An arginine juts from one helix of the target, a DUF309 domain-containing protein from Paracoccaceae, and meets both charged and aromatic side chains of a 65-residue minibinder. Every structure here is computed, and every verdict on binding comes from a prediction of the interface rather than a measurement.

Target: MSPSPACWASYGEVLAREYSDTGYWRSHRLLTDAYCGQHSIGEDRRARQSLWIHMAALILHFEDGAGNETIVDFLRRAAKSRHGFDWLEMPEASLSVRLDEVHAAPDAAAHHAAVAQYARAVFDAWAVHHAAFRGLIEEVGA

Starting binder: MSIQELILDFIKNHPDEFKKFIKELLDMDDEELKENSSEEDLRFFAHIFPFEAYMVVREWLEKNQ

The predicted pose of the binder on its target:
């Protein structure tokens, strides 16, 4: 499932903001992982893999307190993983989460707070699958 | 052009340069890269690592402009 044109445009503007101002960059990993858990890029293996590994990254962040370097190392290994990556139906709760407050953030502090709230909402929306994502983490080795 | 459109355009027009980046990022040997270097594979890697992908594109443009 592709993002709507408006949501894609908003995400692109937020990325540009993060990449052009070091004060905003800190939340980049969290923003990217949450966005991917809300917006599938398809139903093929790579699209399913993307969903699984980004949601696993949220588990590492929220449950394990993992730092950016640890999460990036996990993502590198998971991107090469031969896990089956079963198709998972997008939860209705995830579909209703909005990027609007991140996009509307007037400064870096507001941005970080909005990204944390956005990512928490997406993470919570996928709670029924957290055990499966944890299994991927254990298989790949965080 | 958005950051994502710029990256996707680079993958389409300069895939060999993007493959060099992916090989280094993921510590691939030549066989692994061959098995993971279709356009869809490259888009997938850019989707996971959009900042790193953007840095590669920006650096390339600076050197080749």
């Amino acid at each position: 499932m592709s993002p709507s044109p408006a949501c894609w445009a908003s995400y692109g503007e937020v990325l540009a903001r993060e990449y052009s101002d070091t004060g905003y960059w800190r939340s980049h990993r969290l923003l990217t992982d949450a966005y991917c858990g809300q917006h599938s890029i398809g139903e093929d293996r790579r699209a399913r893999q993307s969903l699984w590994i980004h949601m696993a990254a949220l588990i590492l962040h929220f449950e394990d307190g993992a730092g950016n370097e640890t999460i990036v190392d996990f993502l590198r290994r998971a991107a090469k993983s031969r896990h089956g990556f079963d198709w998972l139906e997008m939860p209705e709760a995830s579909l209703s989460v909005r990027l609007d407050e991140v996009h509307a953030a007037p400064d870096a502090a507001a941005h970080h707070a909005a990204v944390a709230q956005y990512a928490r909402a997406v993470f919570d929306a996928w709670a029924v699958h957290h055990a499966a994502f944890r299994g991927l983490i254990e298989e790949v080795g965080a | 052009m958005s950051i994502q459109e710029l990256i996707l355009d680079f993958i389409k027009n300069h895939p060999d340069e993007f493959k060099k980046f992916i090989k280094e990022l993921l510590d691939m040997d030549d066989e692994e890269l061959k098995e993971n270097s279709s356009e869809e594979d490259l888009r997938f890697f850019a989707h996971i690592f959009p900042f790193e992908a953007y840095m590669v594109v920006r650096e390339w443009l600076e050197k080749n402009q």

That arginine is the target's R46. Below, edited residues always belong to the binder, and the residues they touch belong to the target. Each trial starts from the best design so far and is compared with it.

Problem: Trial 1 makes D41E, F45Y and I48V in helix 4. D41 forms a salt bridge with R46, F45 touches A79, and I48 lies against I53, H54 and L75. Do these edits reduce predicted affinity?

Solution: No, they raise it, and all three are carried forward. E41 keeps the bridge and also packs against R46, Y45 trades A79 for a hydrogen bond to R46, and V48 keeps the old contacts. Fuller engagement of the arginine may explain the gain.

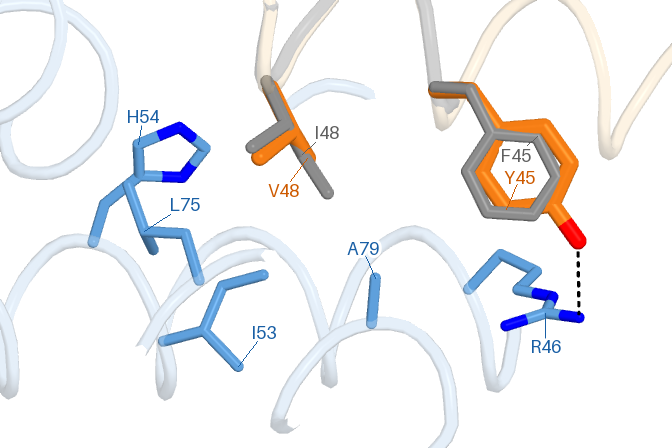
I48V and F45Y near the target's R46, I53, L75 and A79, with old side chains gray, new ones orange and target residues blue. Throughout, dashed lines are the polar contacts of just the one model drawn; the text counts only contacts that most of the models share.

Problem: Trial 2 makes E41D, H47N and Y54V. E41 pairs with R46, H47 touches C36 and I41, and Y54 rests on Y19. What is the predicted consequence for binding?

Solution: Essentially none, so the edits are dropped. D41 still bridges to R46, N47 hydrogen-bonds to S50 instead, and V54 still reaches Y19. These positions seem tolerant.

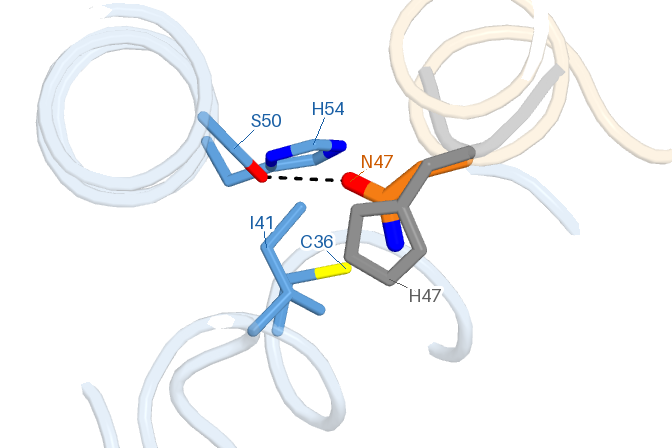
H47N beside the target's C36, I41, S50 and H54.

Problem: Trial 3 makes Q4D, E5Q and F44L. Q4 contacts W8 and L15, E5 grazes W8, and F44 nestles among R46, Q49, S50, I53 and A79. Is the variant a predicted improvement or regression?

Solution: A large regression. L44 no longer reaches I53 or A79, and D4 and Q5 lose hold of W8. Leucine may underfill the ring's pocket, though the weakened helix 1 contacts could also matter.

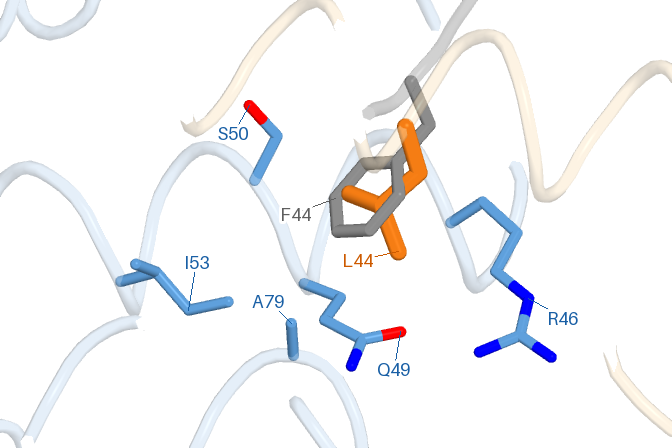
F44L among the target's R46, Q49, S50, I53 and A79.

Problem: Trial 4 makes Q4T and F49W. Q4 hydrogen-bonds to the backbone of W8, while F49, in a loop, lies on L75 and R76. Do the edits reduce predicted affinity?

Solution: Yes, sharply. T4 touches W8 and Y11 without the hydrogen bond, and W49 adds A79 to the old contacts. The lost bond or the bulkier ring could be responsible, but the contacts do not settle it.

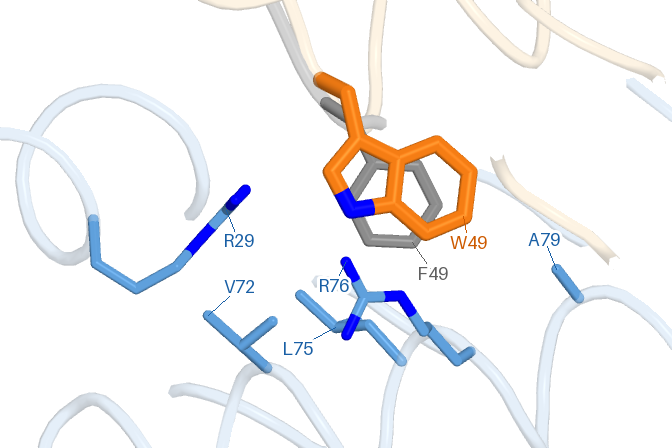
F49W near the target's L75, R76 and A79.

Problem: Trial 5 makes E5V, L26I and Y54L. E5 brushes W8, L26 in helix 2 touches R76 and A79 and makes a backbone hydrogen bond to K80, and Y54 meets Y19. How does predicted binding respond?

Solution: It stays about level, and the edits are set aside. V5 rests on W8, I26 on K80 alone, and L54 on Y19. Again, binder position 54 appears not to need a ring.

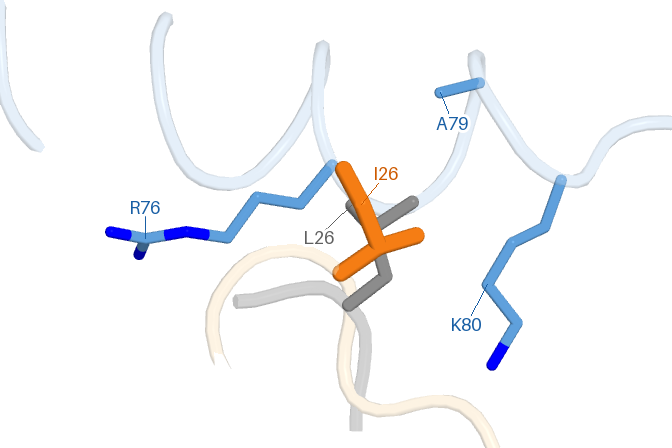
L26I beside the target's R76, A79 and K80.

Problem: Trial 6 makes F44E and V48Q. F44 fills the pocket between R46 and A79, and V48 contacts I53, H54 and L75. Does the prediction show an improvement or a regression?

Solution: A severe regression, with no reliable binding arrangement found. Polar groups would be costly to bury against I53 and L75, which is a likely cause, though neither edit is tested alone.

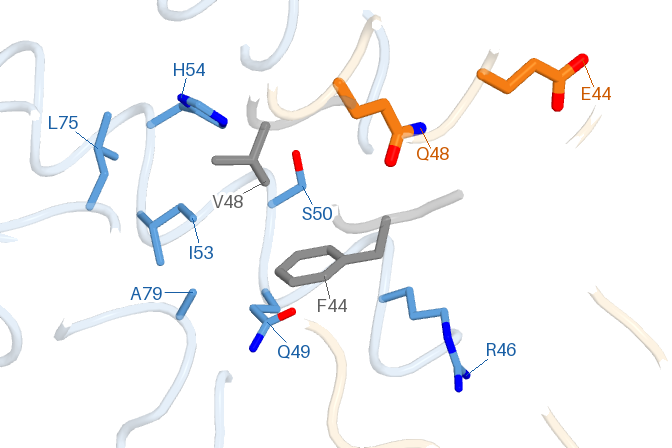
V48Q and F44E near the target's R46, I53, H54, L75 and A79.

Problem: Trial 7 makes Q4E, V48H and P50V. Q4 touches W8 and L15, V48 sits against I53, H54 and L75, and P50 starts helix 5 against T32. Is affinity expected to fall?

Solution: Yes, greatly, and the binder cannot be placed with confidence. Histidine may be too large and polar for the valine's niche, and losing the proline may disturb the turn into helix 5.

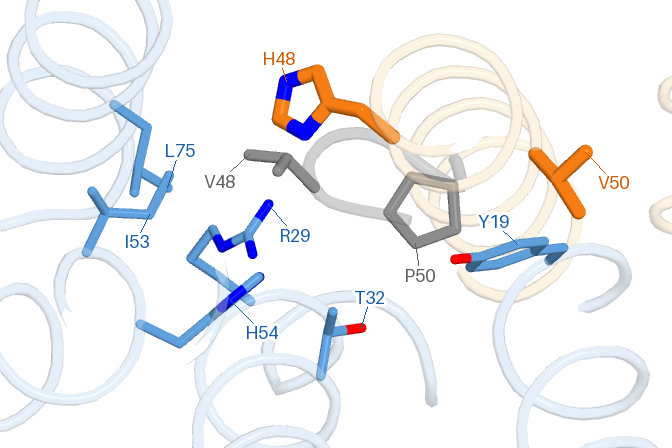
V48H and P50V, laid onto the earlier design's pose, near the target's T32, I53, H54 and L75.

Problem: Trial 8 makes I3P and E40D. I3 in helix 1 lies on L15, A16 and Y19, and E40 sits near the like-charged D44. What happens to predicted binding?

Solution: It becomes stronger, and both edits are kept. P3 preserves all three contacts, the shorter D40 makes no lasting contact, and the binder's S2 now meets G12. Eased repulsion may help, as may proline's suitability for the start of a helix.

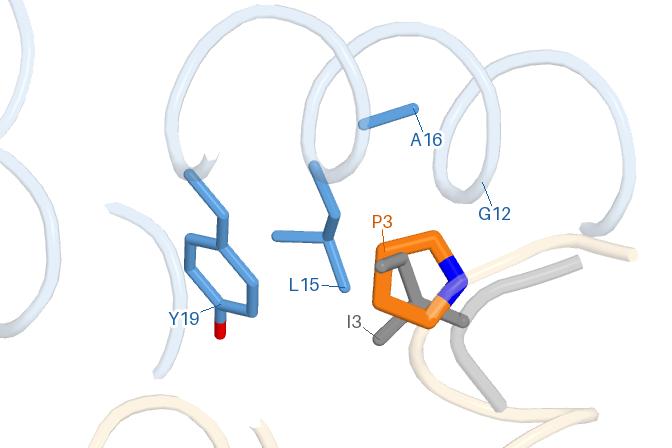
I3P against the target's G12, L15, A16 and Y19.

Problem: Trial 9 makes Q4R, L25F and E32R. Q4 touches W8, Y11 and L15, L25 in helix 2 contacts R76, and E32 in helix 3 forms a salt bridge with K80. Is this a predicted improvement or regression?

Solution: Neither; it performs on par and is not kept. R4 lets go of W8, F25 keeps the leucine's contacts, and R32 hydrogen-bonds to the backbone of K80. That salt bridge looks replaceable.

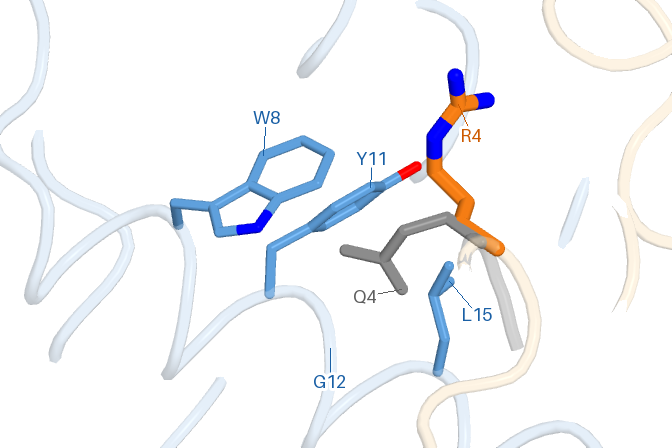
Q4R near the target's W8, Y11, G12 and L15.

Problem: Trial 10 makes L26M, F51R and Y54M. L26 contacts R76, A79 and K80, F51 in helix 5 sits among Y19, W25 and H28, and Y54 touches Y19. Do the edits lower computed affinity?

Solution: Yes, by a wide margin. M26 retains R76 and K80, and M54 retains Y19. R51 gains a hydrogen bond to N68 but loses Y19, suggesting that arginine is a poor substitute for a ring in this aromatic cluster.

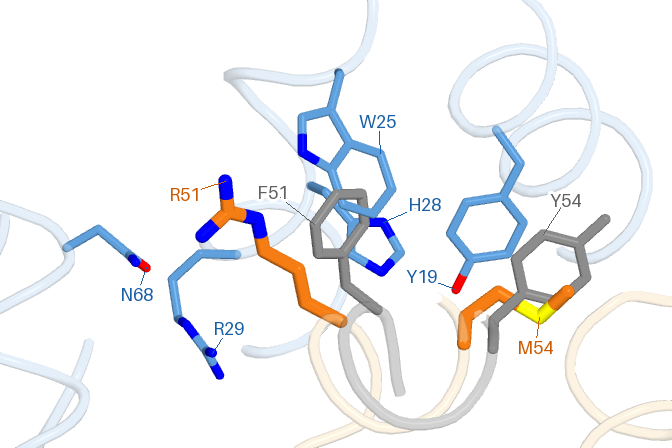
F51R and Y54M near the target's Y19, W25, H28 and N68.

Problem: Trial 11 makes P3S, L26V and E32K. P3 lies on L15, A16 and Y19, L26 contacts R76, A79 and K80, and E32 pairs with K80. What is the expected effect on binding?

Solution: It becomes far weaker, and no trustworthy complex emerges. Serine and valine offer less nonpolar surface, and lysine may repel the target's K80. Since E32R was tolerated, however, charge reversal alone is a doubtful explanation.

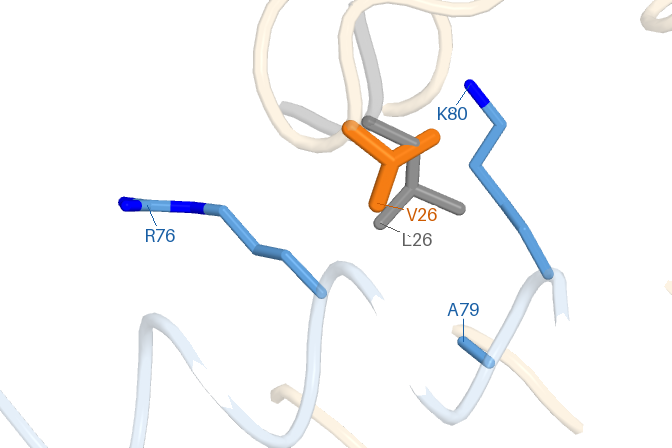
L26V, laid onto the earlier design's pose, beside the target's R76, A79 and K80.

Problem: Trial 12 makes S2L, L25F and F51Y. S2, just before helix 1, touches G12, L25 contacts R76, and F51 meets Y19, W25 and H28. Is the variant modelled as an improvement or a regression?

Solution: An improvement, and all three edits go forward. L2 spreads over A9, G12 and E13, and the binder's E5 gains a hydrogen bond to W8, while F25 and Y51 keep their predecessors' contacts. Broader coverage of this target helix is a plausible reason, though no edit is isolated.

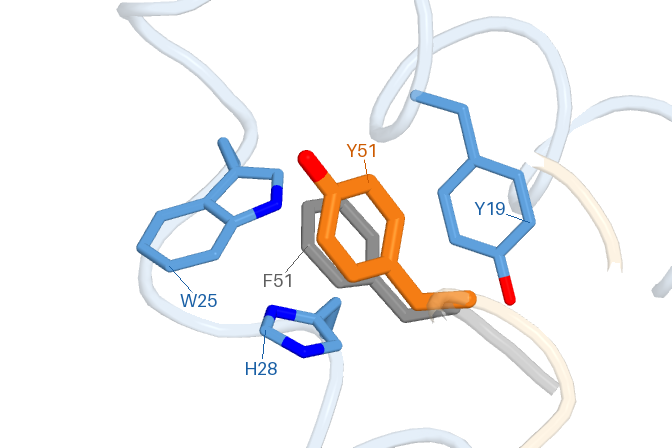
F51Y among the target's Y19, W25 and H28.

Problem: Trial 13 makes L26M, M28L and E41D. L26 contacts R76 and K80, M28 in a loop grazes K80, and E41 bridges to both R45 and R46. Does predicted affinity drop?

Solution: No, it stays much the same, and the edits are not adopted. M26 packs against R76 and K80, L28 still only skims K80, and D41 pairs with R46 alone. The second salt bridge seems dispensable.

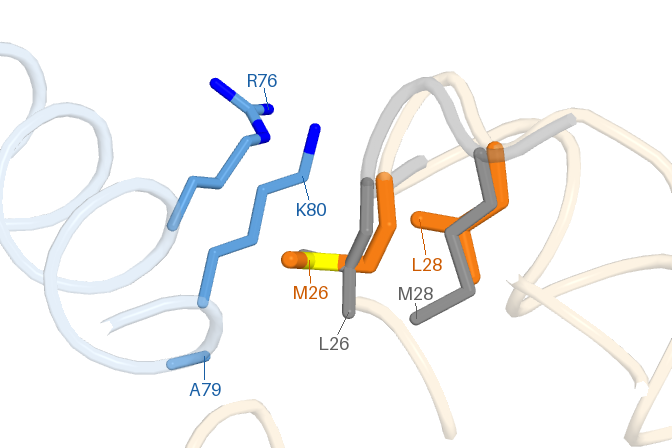
L26M and M28L beside the target's R76, A79 and K80.

Problem: Trial 14 makes P3I, E41D and H47E. P3 covers G12, L15, A16 and Y19, E41 pairs with R45 and R46, and H47 touches I41. What follows for predicted binding?

Solution: Little changes, so the best design so far stands. I3 keeps all but G12, D41 keeps R46, and E47 hydrogen-bonds to S50 and H54. Proline therefore seems unnecessary at binder position 3, unless the other edits mask a loss.

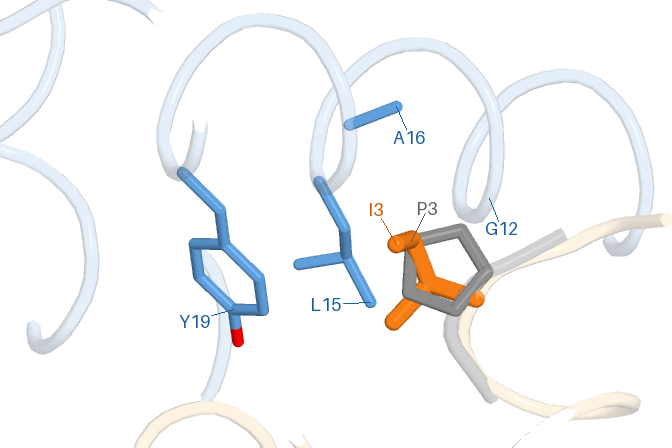
P3I against the target's G12, L15, A16 and Y19.

Problem: Trial 15 makes L26V and Y51R. L26 touches R76 and makes a backbone hydrogen bond to K80, and Y51 sits among Y19, W25 and H28. Is an improvement or a regression predicted?

Solution: A regression. V26 merely rests on K80. R51 keeps all three neighbours and adds a hydrogen bond to the backbone of W25, so its contacts do not explain the decline. Both substitutions have appeared in earlier setbacks, and either could be responsible.

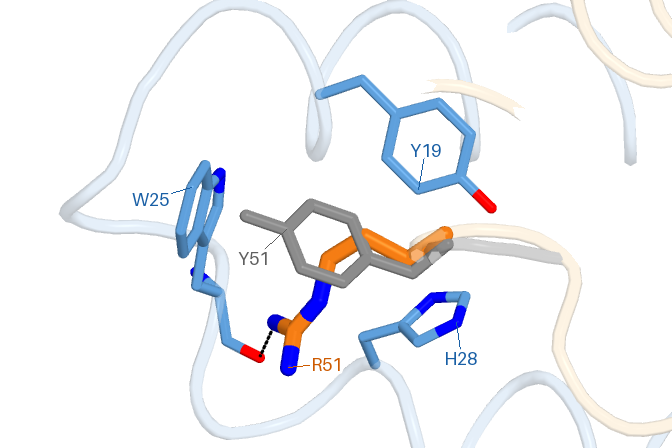
Y51R among the target's Y19, W25 and H28.

Problem: Trial 16 makes F49M, Y51V and Y54L. F49 lies on L75, R76 and A79, Y51 meets Y19, W25 and H28, and Y54 touches Y19. Do the edits reduce modelled affinity?

Solution: Yes, heavily. M49 leaves its patch and only brushes R29, V51 loses Y19, and L54 still reaches it. Because Y54L was tolerated earlier, losing the other two rings is the likelier cause.

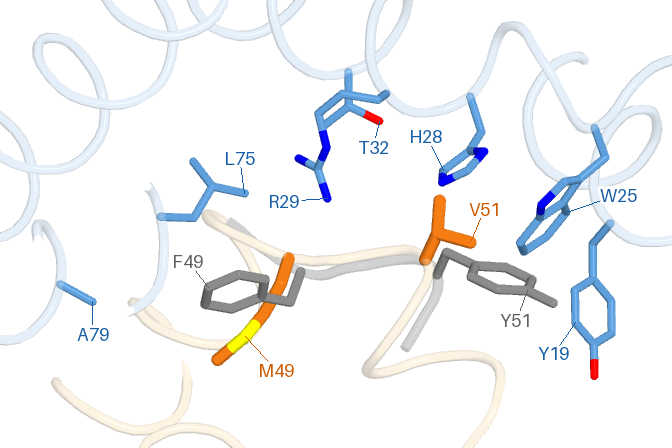
Y51V and F49M near the target's Y19, W25, H28, R29, L75 and A79.

The best design overall comes from trial 12 and carries S2L, I3P, L25F, E40D, D41E, F45Y, I48V and F51Y. It is predicted to bind far better than the starting design, with a confidently modelled interface.

Final binder: MLPQELILDFIKNHPDEFKKFIKEFLDMDDEELKENSSEDELRFYAHVFPYEAYMVVREWLEKNQ

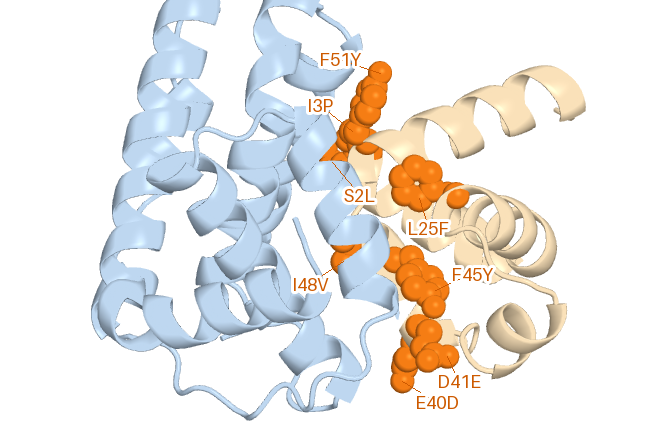
The final complex, with the target pale blue, the binder pale orange and side chains that differ from the start as orange spheres.

The predictions favor a nonpolar core on the binder: phenylalanine at 44 reaching the target's I53 and A79, a compact aliphatic residue at 48 against I53 and L75, phenylalanine at 49 on L75 and R76, and phenylalanine or tyrosine at 51 among Y19, W25 and H28. Around that core, they favor an acid at binder position 41 and tyrosine at 45 to engage the target's R46, leucine at 2 over A9, G12 and E13, and proline or isoleucine at 3 on L15, A16 and Y19. Binder positions 47 and 54 appear forgiving.

The predictions disfavor variants with polar residues at binder positions 44 or 48, a smaller side chain at 44, tryptophan or methionine at 49, no ring at 51, or valine at 26. Since edits always come in groups, these preferences remain inferences, and extra hydrogen bonds do not reliably make up for a disturbed core.